The starting design is a 65-residue minibinder against an aldo/keto reductase from Cyanophyceae.

Target sequence: MTFDLQQTIALGPGGPQVKPLGIGAWSWGDTLFWNYGKDYGVEEVRSAFEAAIASGVTFFDTAEVYGRGESERLLGQFSQQCDGRVQIATKYGPFPWRLTGESVREAIAASLERLQVDRVTLYQVHWPFTFFMSQETLINALADAVERGQIEAVGVSNYSADQMRQAHDLLARRGIPLAVNQVRYSAL

Starting design: RRRRFDDFEVIFDPNGRVVVAFVDVLLLRLHALRNDSDDDDDDSENIKKIISKIATYIYKRFYER

This is the structural model for those sequences.
């Protein structure tokens, strides 16, 4: 009995079609939690990427914070060999030194550079607390990136229902759906 | 210790329906190696087995009706 990985689901109304199983890349380059560079290295990451592709799994989830950018760099390096079959989700880290929409624009550009792509399938706010940047400033900057063709779908991560409602309303002012909220799930 | 190897990330739409599950299969493979000293197997083949098992679990848990 083989799960049919050919079926796709839209990321929001009119959004990009993605497969319902993807690969998390938190461990890719992570020296802090998982000891990348000592217990495993680039070859183990490459094997995971190649096995995913060989299994028909082509959607990858990373974040700028993973491995302080190394996760995105590794994914970019490996995905260059896949002729556009790879779809990428990455995330914005709302750090306290990020004060304006320019900071968001710069973070997006840096992620695209590390990933070696002009566009990502999904871009998510990694957590809801943005310190000194309003949700309106943040969401408007994400909407600007959608309009520039840098982001296909906008999502959030670890948002509450009320926080999702606020993000949804702000995006709707720009004609953009809030596609998803990503959360940690325990099998137990 | 703070992380569970059997945890994964789920993307929900605004209505609370599951859209995508993300699994860090490299972590699952590394965890298996700590519990099993068999390094004969190709990492690619072992990761493919992990992906197959997880796909079956995800399908049954979230999509089978």
């Amino acid at each position: 009995m083989t799960f049919d990985l050919q079926q796709t689901i839209a990321l929001g109304p009119g959004g990009p079609q993605v497969k319902p199983l993807g690969i998390g890349a938190w461990s890719w380059g992570d020296t802090l939690f998982w000891n990348y560079g000592k217990d495993y290295g680039v070859e183990e990451v490459r094997s995971a990427f190649e096995a995913a592709i060989a299994s028909g799994v082509t959607f990858f989830d990373t974040a700028e914070v993973y491995g302080r950018g190394e996760s995105e760099r590794l994914l970019g390096q490996f995905s260059q060999q896949c002729d556009g079959r790879v779809q990428i989700a990455t995330k914005y880290g709302p750090f306290p030194w990020r004060l304006t929409g320019e900071s968001v624009r710069e973070a997006i550009a840096a992620s695209l550079e590390r990933l070696q792509v002009d566009r990502v399938t999904l871009y998510q706010v990694h957590w809801p607390f943005t310190f000194f940047m309003s949700q309106e400033t943040l969401i408007n900057a994400l909407a600007d990136a959608v309009e520039r063709g840098q982001i296909e779908a906008v999502g959030v991560s670890n948002y509450s229902a009320d926080q999702m409602r606020q993000a949804h309303d702000l995006l709707a002012r720009r004609g953009i759906p809030l596609a998803v909220n990503q959360v940690r799930y325990s099998a137990l | 210790r703070r992380r569970r190897f059997d945890d994964f990330e789920v993307i929900f739409d605004p209505n609370g329906r599951v859209v995508v599950a993300f699994v860090d299969v490299l972590l699952l493979r590394l965890h298996a190696l700590r519990n099993d000293s068999d390094d004969d197997d190709d990492d690619s083949e072992n990761i493919k087995k992990i992906i197959s098992k997880i796909a079956t679990y995800i399908y049954k848990r979230f999509y089978e009706r």

The binder lays two strands along the target's own. The first, F8 to F12, forms backbone hydrogen bonds with target N181, V183 and Y185, and the second, V19 to V23, with target P20, G22 and G24. A short binder helix rests near target Y40 and V45. A longer one runs past target A48, A51 and S55 toward F3. All structures here are models, so read every effect on binding as a prediction, not a measurement.

## Variant 1: positions 8, 12 and 62

With F to H at position 8, F to A at 12 and F to K at 62, the modelled interaction gets weaker. The backbone hydrogen bonds at 8 and 12 survive, but side-chain packing does not. Binder F8 and F62 both lie against target Y185, and neither polar replacement does, while A12 no longer reaches target V183. Lost nonpolar contact is a likely cause, though the three substitutions cannot be separated.

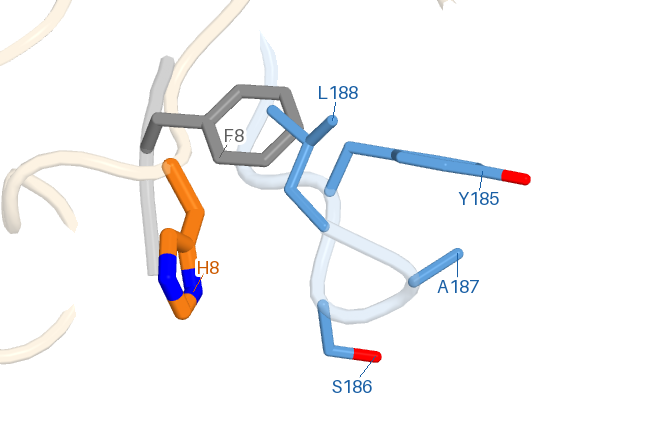
F to H at position 8 near target Y185 and S186, with the old side chain gray, the new one orange and target residues blue. These views use one predicted model apiece and draw its polar contacts as dashes; a bond that most other predictions lack is treated as absent in the text.

## Variant 2: positions 7, 21 and 22

Combining D to P at position 7, A to G at 21 and F to W at 22 scores below the parent sequence. The larger W22 adds target F60 and A89 as neighbours and hydrogen-bonds to Q182. Proline, however, gives up the salt bridge from binder D7 to target R184 and the hydrogen bond to S186. G21 keeps its backbone pairing, but glycine generally favors strands poorly. These costs may outweigh whatever tryptophan offers.

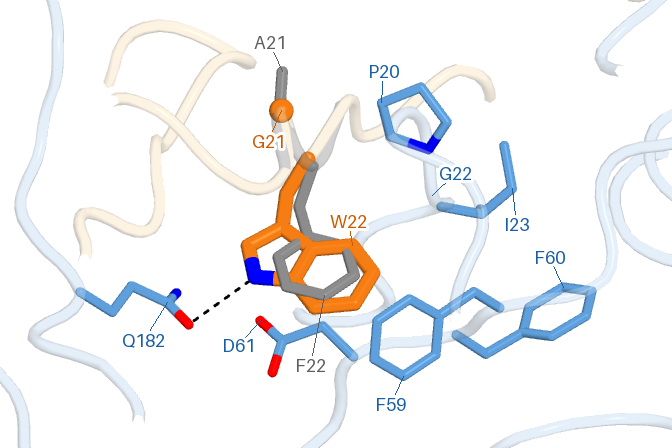
F to W at position 22 and A to G at 21, with target P20, G22, F59, D61 and Q182.

## Variant 3: position 22

F to L at position 22 leaves the modelled interface about as good as before. Leucine still meets target G22, F59 and D61 but not Q182, which gains a hydrogen bond from binder E9. In this setting a smaller nonpolar side chain seems adequate. The parent sequence keeps F22.

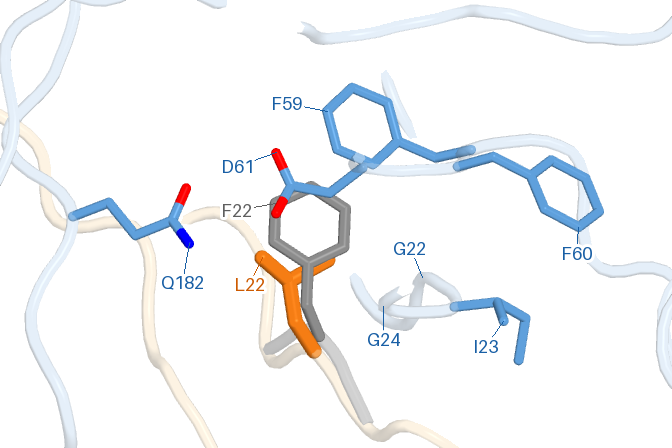
F to L at position 22 among target G22, F59, D61 and Q182.

## Variant 4: positions 12, 21 and 26

The modelled interface improves with F to I at position 12, A to V at 21 and L to V at 26. The new side chains add no contacts: I12 loses target V183, and V26 keeps Y40 and V45 but leaves E44. Elsewhere, binder E9 and F22 now reach target W26. Isoleucine and valine branch at the beta carbon and suit strands, so they may steady the pairing at 12 and 21, although no single substitution can take the credit. All three are carried forward.

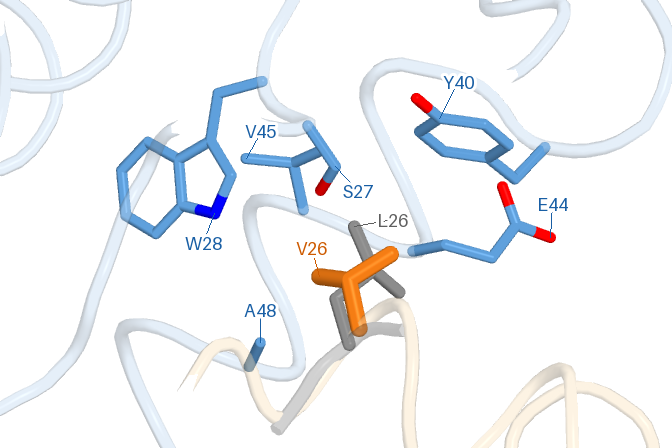
L to V at position 26 beside target Y40, E44 and V45.

## Variant 5: position 23

V to F at position 23 makes the modelled interaction stronger. Valine contributes backbone hydrogen bonds to target G22 and G24. Phenylalanine preserves them and adds packing against target L21 and I23, while neighbouring binder F22 also gains I23. The ring probably covers hydrophobic surface that valine is too short to reach. This variant becomes the parent sequence.

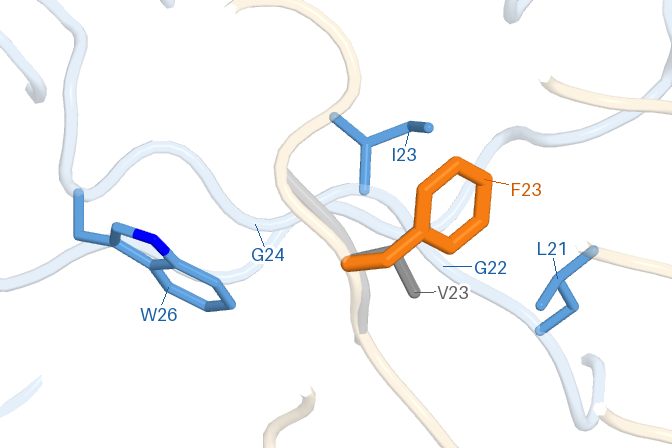
V to F at position 23, with target L21, G22, I23 and G24.

## Variant 6: positions 7, 22 and 52

A variant carrying D to H at position 7, F to L at 22 and S to I at 52 scores below the parent sequence. Histidine hydrogen-bonds to target R184 but loses the aspartate's bond to S186. L22 trades target I23 for Q182, and I52 only grazes M1. Binder R3 also comes away from target W26 and R184, so the cost could lie in the loop, the strand or both.

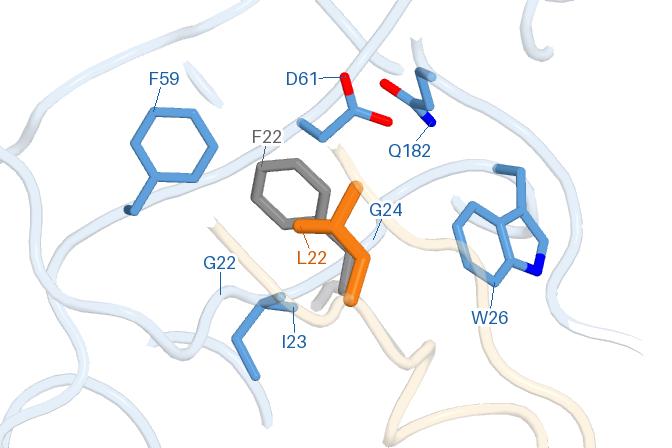
F to L at position 22 near target I23, W26, F59 and Q182.

## Variant 7: positions 8, 18 and 22

After F to Y at position 8, V to I at 18 and F to L at 22, the modelled interface deteriorates. Tyrosine reproduces the contacts of F8 with target Y185, and I18 just brushes the same residue. L22 again misses target I23, and binder R3 and D7 lose their packing against target R184. Leucine is a plausible contributor, but this variant does not isolate it.

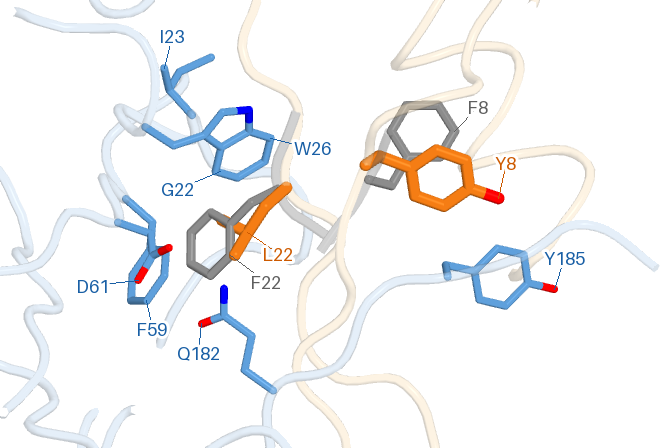
F to L at position 22 and F to Y at 8, with target I23, W26, F59 and Y185.

## Variant 8: positions 25, 29 and 51

V to A at position 25, R to L at 29 and I to L at 51 together weaken the modelled interaction. A25 touches target I23 instead of A48, which binder L29 and V26 now contact. L51 retains target A51 and A52 but not S55. Since all the new side chains are nonpolar, the result suggests that shape matters against this target helix as well as hydrophobicity.

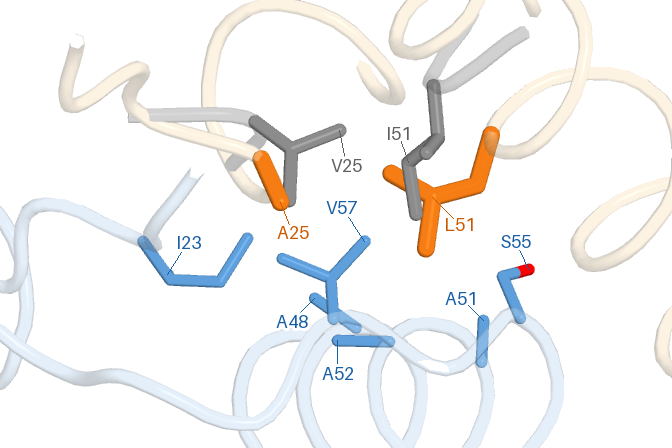
I to L at position 51 and V to A at 25, with target I23, A48, A52 and S55.

## Variant 9: position 55

A to D at position 55 scores far below the parent sequence. Alanine sits in the long binder helix, lightly touching target F3 and L21. Aspartate contacts more, meeting M1, T2 and F3 and hydrogen-bonding to the F3 backbone. Yet binder I47 and K48 lose their contacts with target S47, A48 and A51. A carboxylate is costly to shield from water, and accommodating it in this nonpolar spot may unseat the helix.

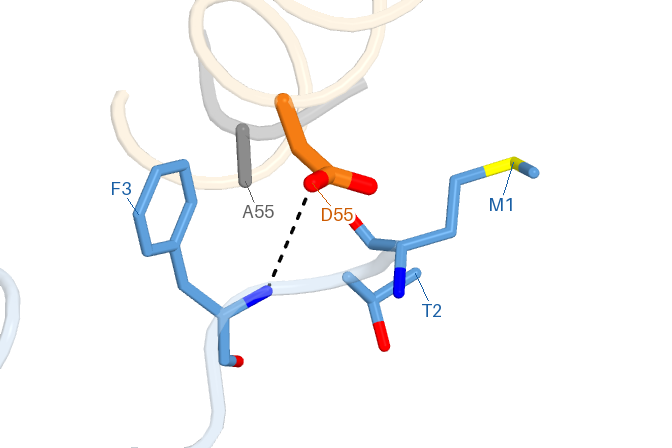
A to D at position 55 beside target M1, T2 and F3, with the old binder laid onto the new pose.

## Variant 10: positions 4, 23 and 48

The modelled interaction gets much weaker with R to Y at position 4, F to L at 23 and K to M at 48. Y4 lacks the arginine's faint contacts with target W34 and L188, and binder R3 loses target W26, W34 and R184. L23 still reaches target L21 but not I23, while M48 adds A54. The result fits a preference for the ring at 23, though the disturbed loop may matter too.

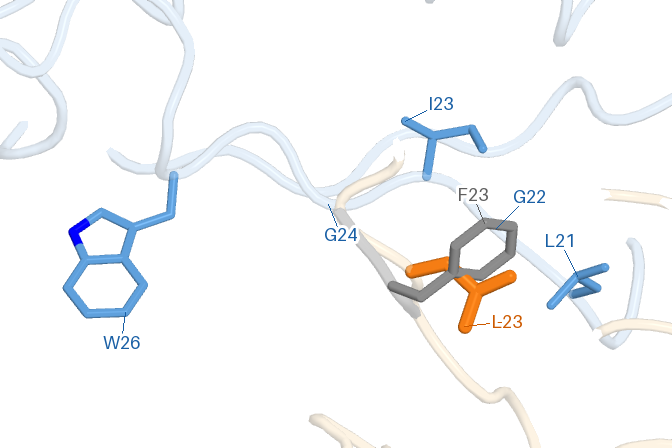
F to L at position 23 near target L21, G22 and I23.

## Variant 11: positions 6, 43 and 51

With D to N at position 6, D to N at 43 and I to R at 51, the modelled interface deteriorates sharply. Both aspartates make only marginal contact, whereas binder I51 fits against target A51, A52 and S55. None of the replacements holds a lasting contact, and binder I47 and K48 let go of the target helix too. Arginine is the likeliest cause, since these small target residues offer its charge no partner.

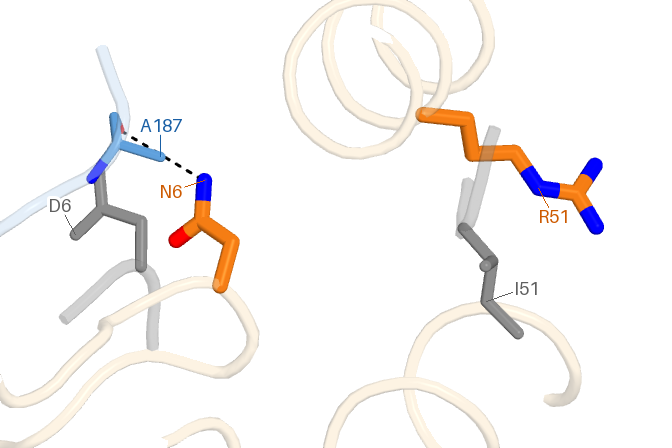
I to R at position 51 and D to N at 6, with target A187 drawn and the old binder laid onto the new pose.

## Variant 12: positions 5, 19 and 55

Making F to L at position 5, V to L at 19 and A to D at 55 puts the variant far below the parent sequence. L5 drops a glancing contact with target W34, and L19 meets target I9 as valine does. D55 again bonds to the backbone of target F3 while binder I47 leaves target S47 and A48. Aspartate alone produces a large predicted loss, so little can be concluded about the leucines.

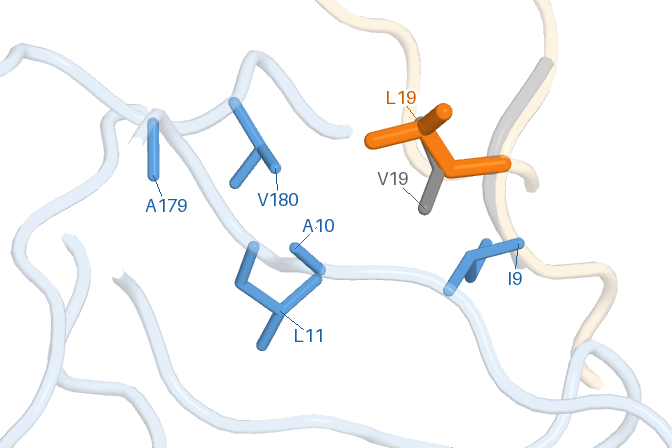
V to L at position 19 near target I9, A10 and L11.

## Variant 13: position 22

On its own, F to L at position 22 now weakens the modelled interaction. Leucine keeps target G22, W26, F59 and D61 but loses I23, and binder E9 loses its salt bridge to target R184. The same substitution is neutral in the starting design, where F22 reaches neither I23 nor W26. The ring appears to matter more once the surrounding positions have changed.

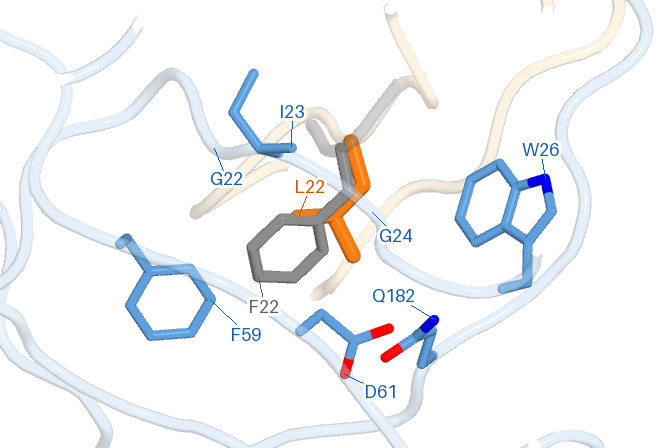
F to L at position 22 among target G22, I23, W26, F59 and D61.

## Variant 14: position 62

F to V at position 62 scores below the parent sequence. Valine still touches target Y185, but binder R61 loses its hydrogen bond to that tyrosine. A phenyl ring probably covers Y185 better, and valine is also less suited to a helix.

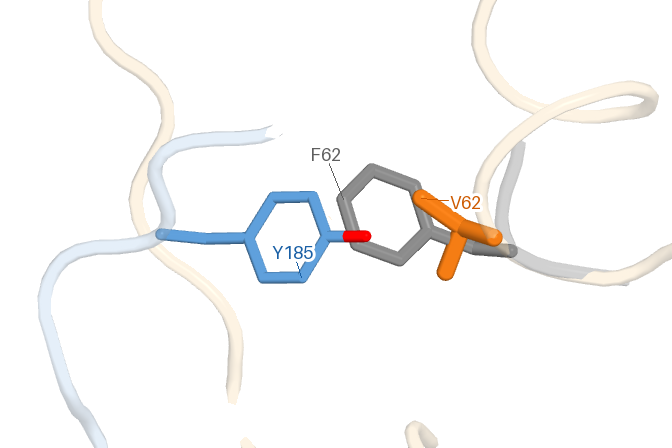
F to V at position 62 next to target Y185.

## Variant 15: position 25

V to N at position 25 makes the modelled interaction far weaker. Asparagine keeps the valine's contact with target A48, hydrogen-bonds to its backbone and adds I23. Farther away, binder R3 and D7 lose packing against target R184, and F8 against Y185. The local contacts do not explain the drop, but a polar amide between nonpolar residues may cost more than its hydrogen bond returns.

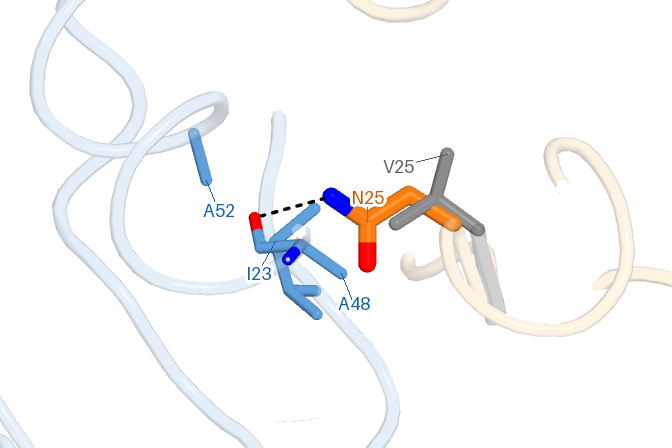
V to N at position 25, with target I23, A48 and A52.

## What the target favors

The best design is variant 5, which carries I12, V21, F23 and V26. It scores far above the starting design, and its interface is predicted with confidence.

Final design: RRRRFDDFEVIIDPNGRVVVVFFDVVLLRLHALRNDSDDDDDDSENIKKIISKIATYIYKRFYER

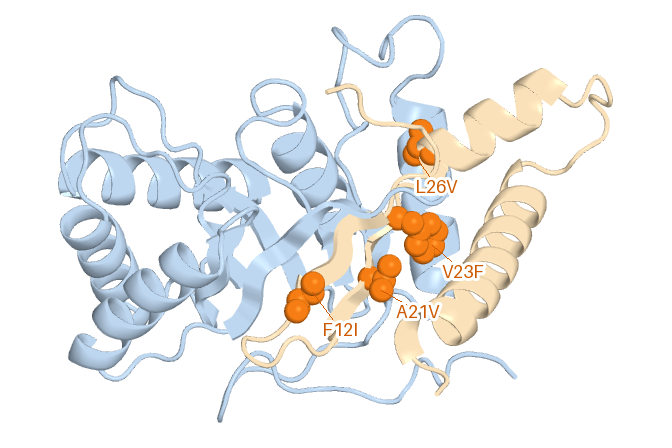
The final complex, with the target pale blue, the binder pale orange and side chains that differ from the start as orange spheres.

The predictions favor a binder that pairs its backbone with both target strands, P20 to G24 and N181 to Y185. Strand-forming side chains at binder positions 12 and 21 fit this pattern, though their benefit is seen only together with V26. The clearest side-chain preferences are phenylalanine at 23 against target L21 and I23, at 22 against I23, W26 and F59, and at 62 against Y185. With less direct evidence, the models also support an aromatic residue at 8 beside target Y185 and acidic residues at 7 and 9 near R184.

Along the target helix from A48 to S55 and beside F3, the predictions favor compact nonpolar side chains: binder V25, I51 and A55. Avoid shrinking the interface rings, and above all avoid polar or charged groups at 25 and 55, and probably 51. Asparagine at 25 and aspartate at 55 each gain a hydrogen bond, yet the modelled interaction is much weaker.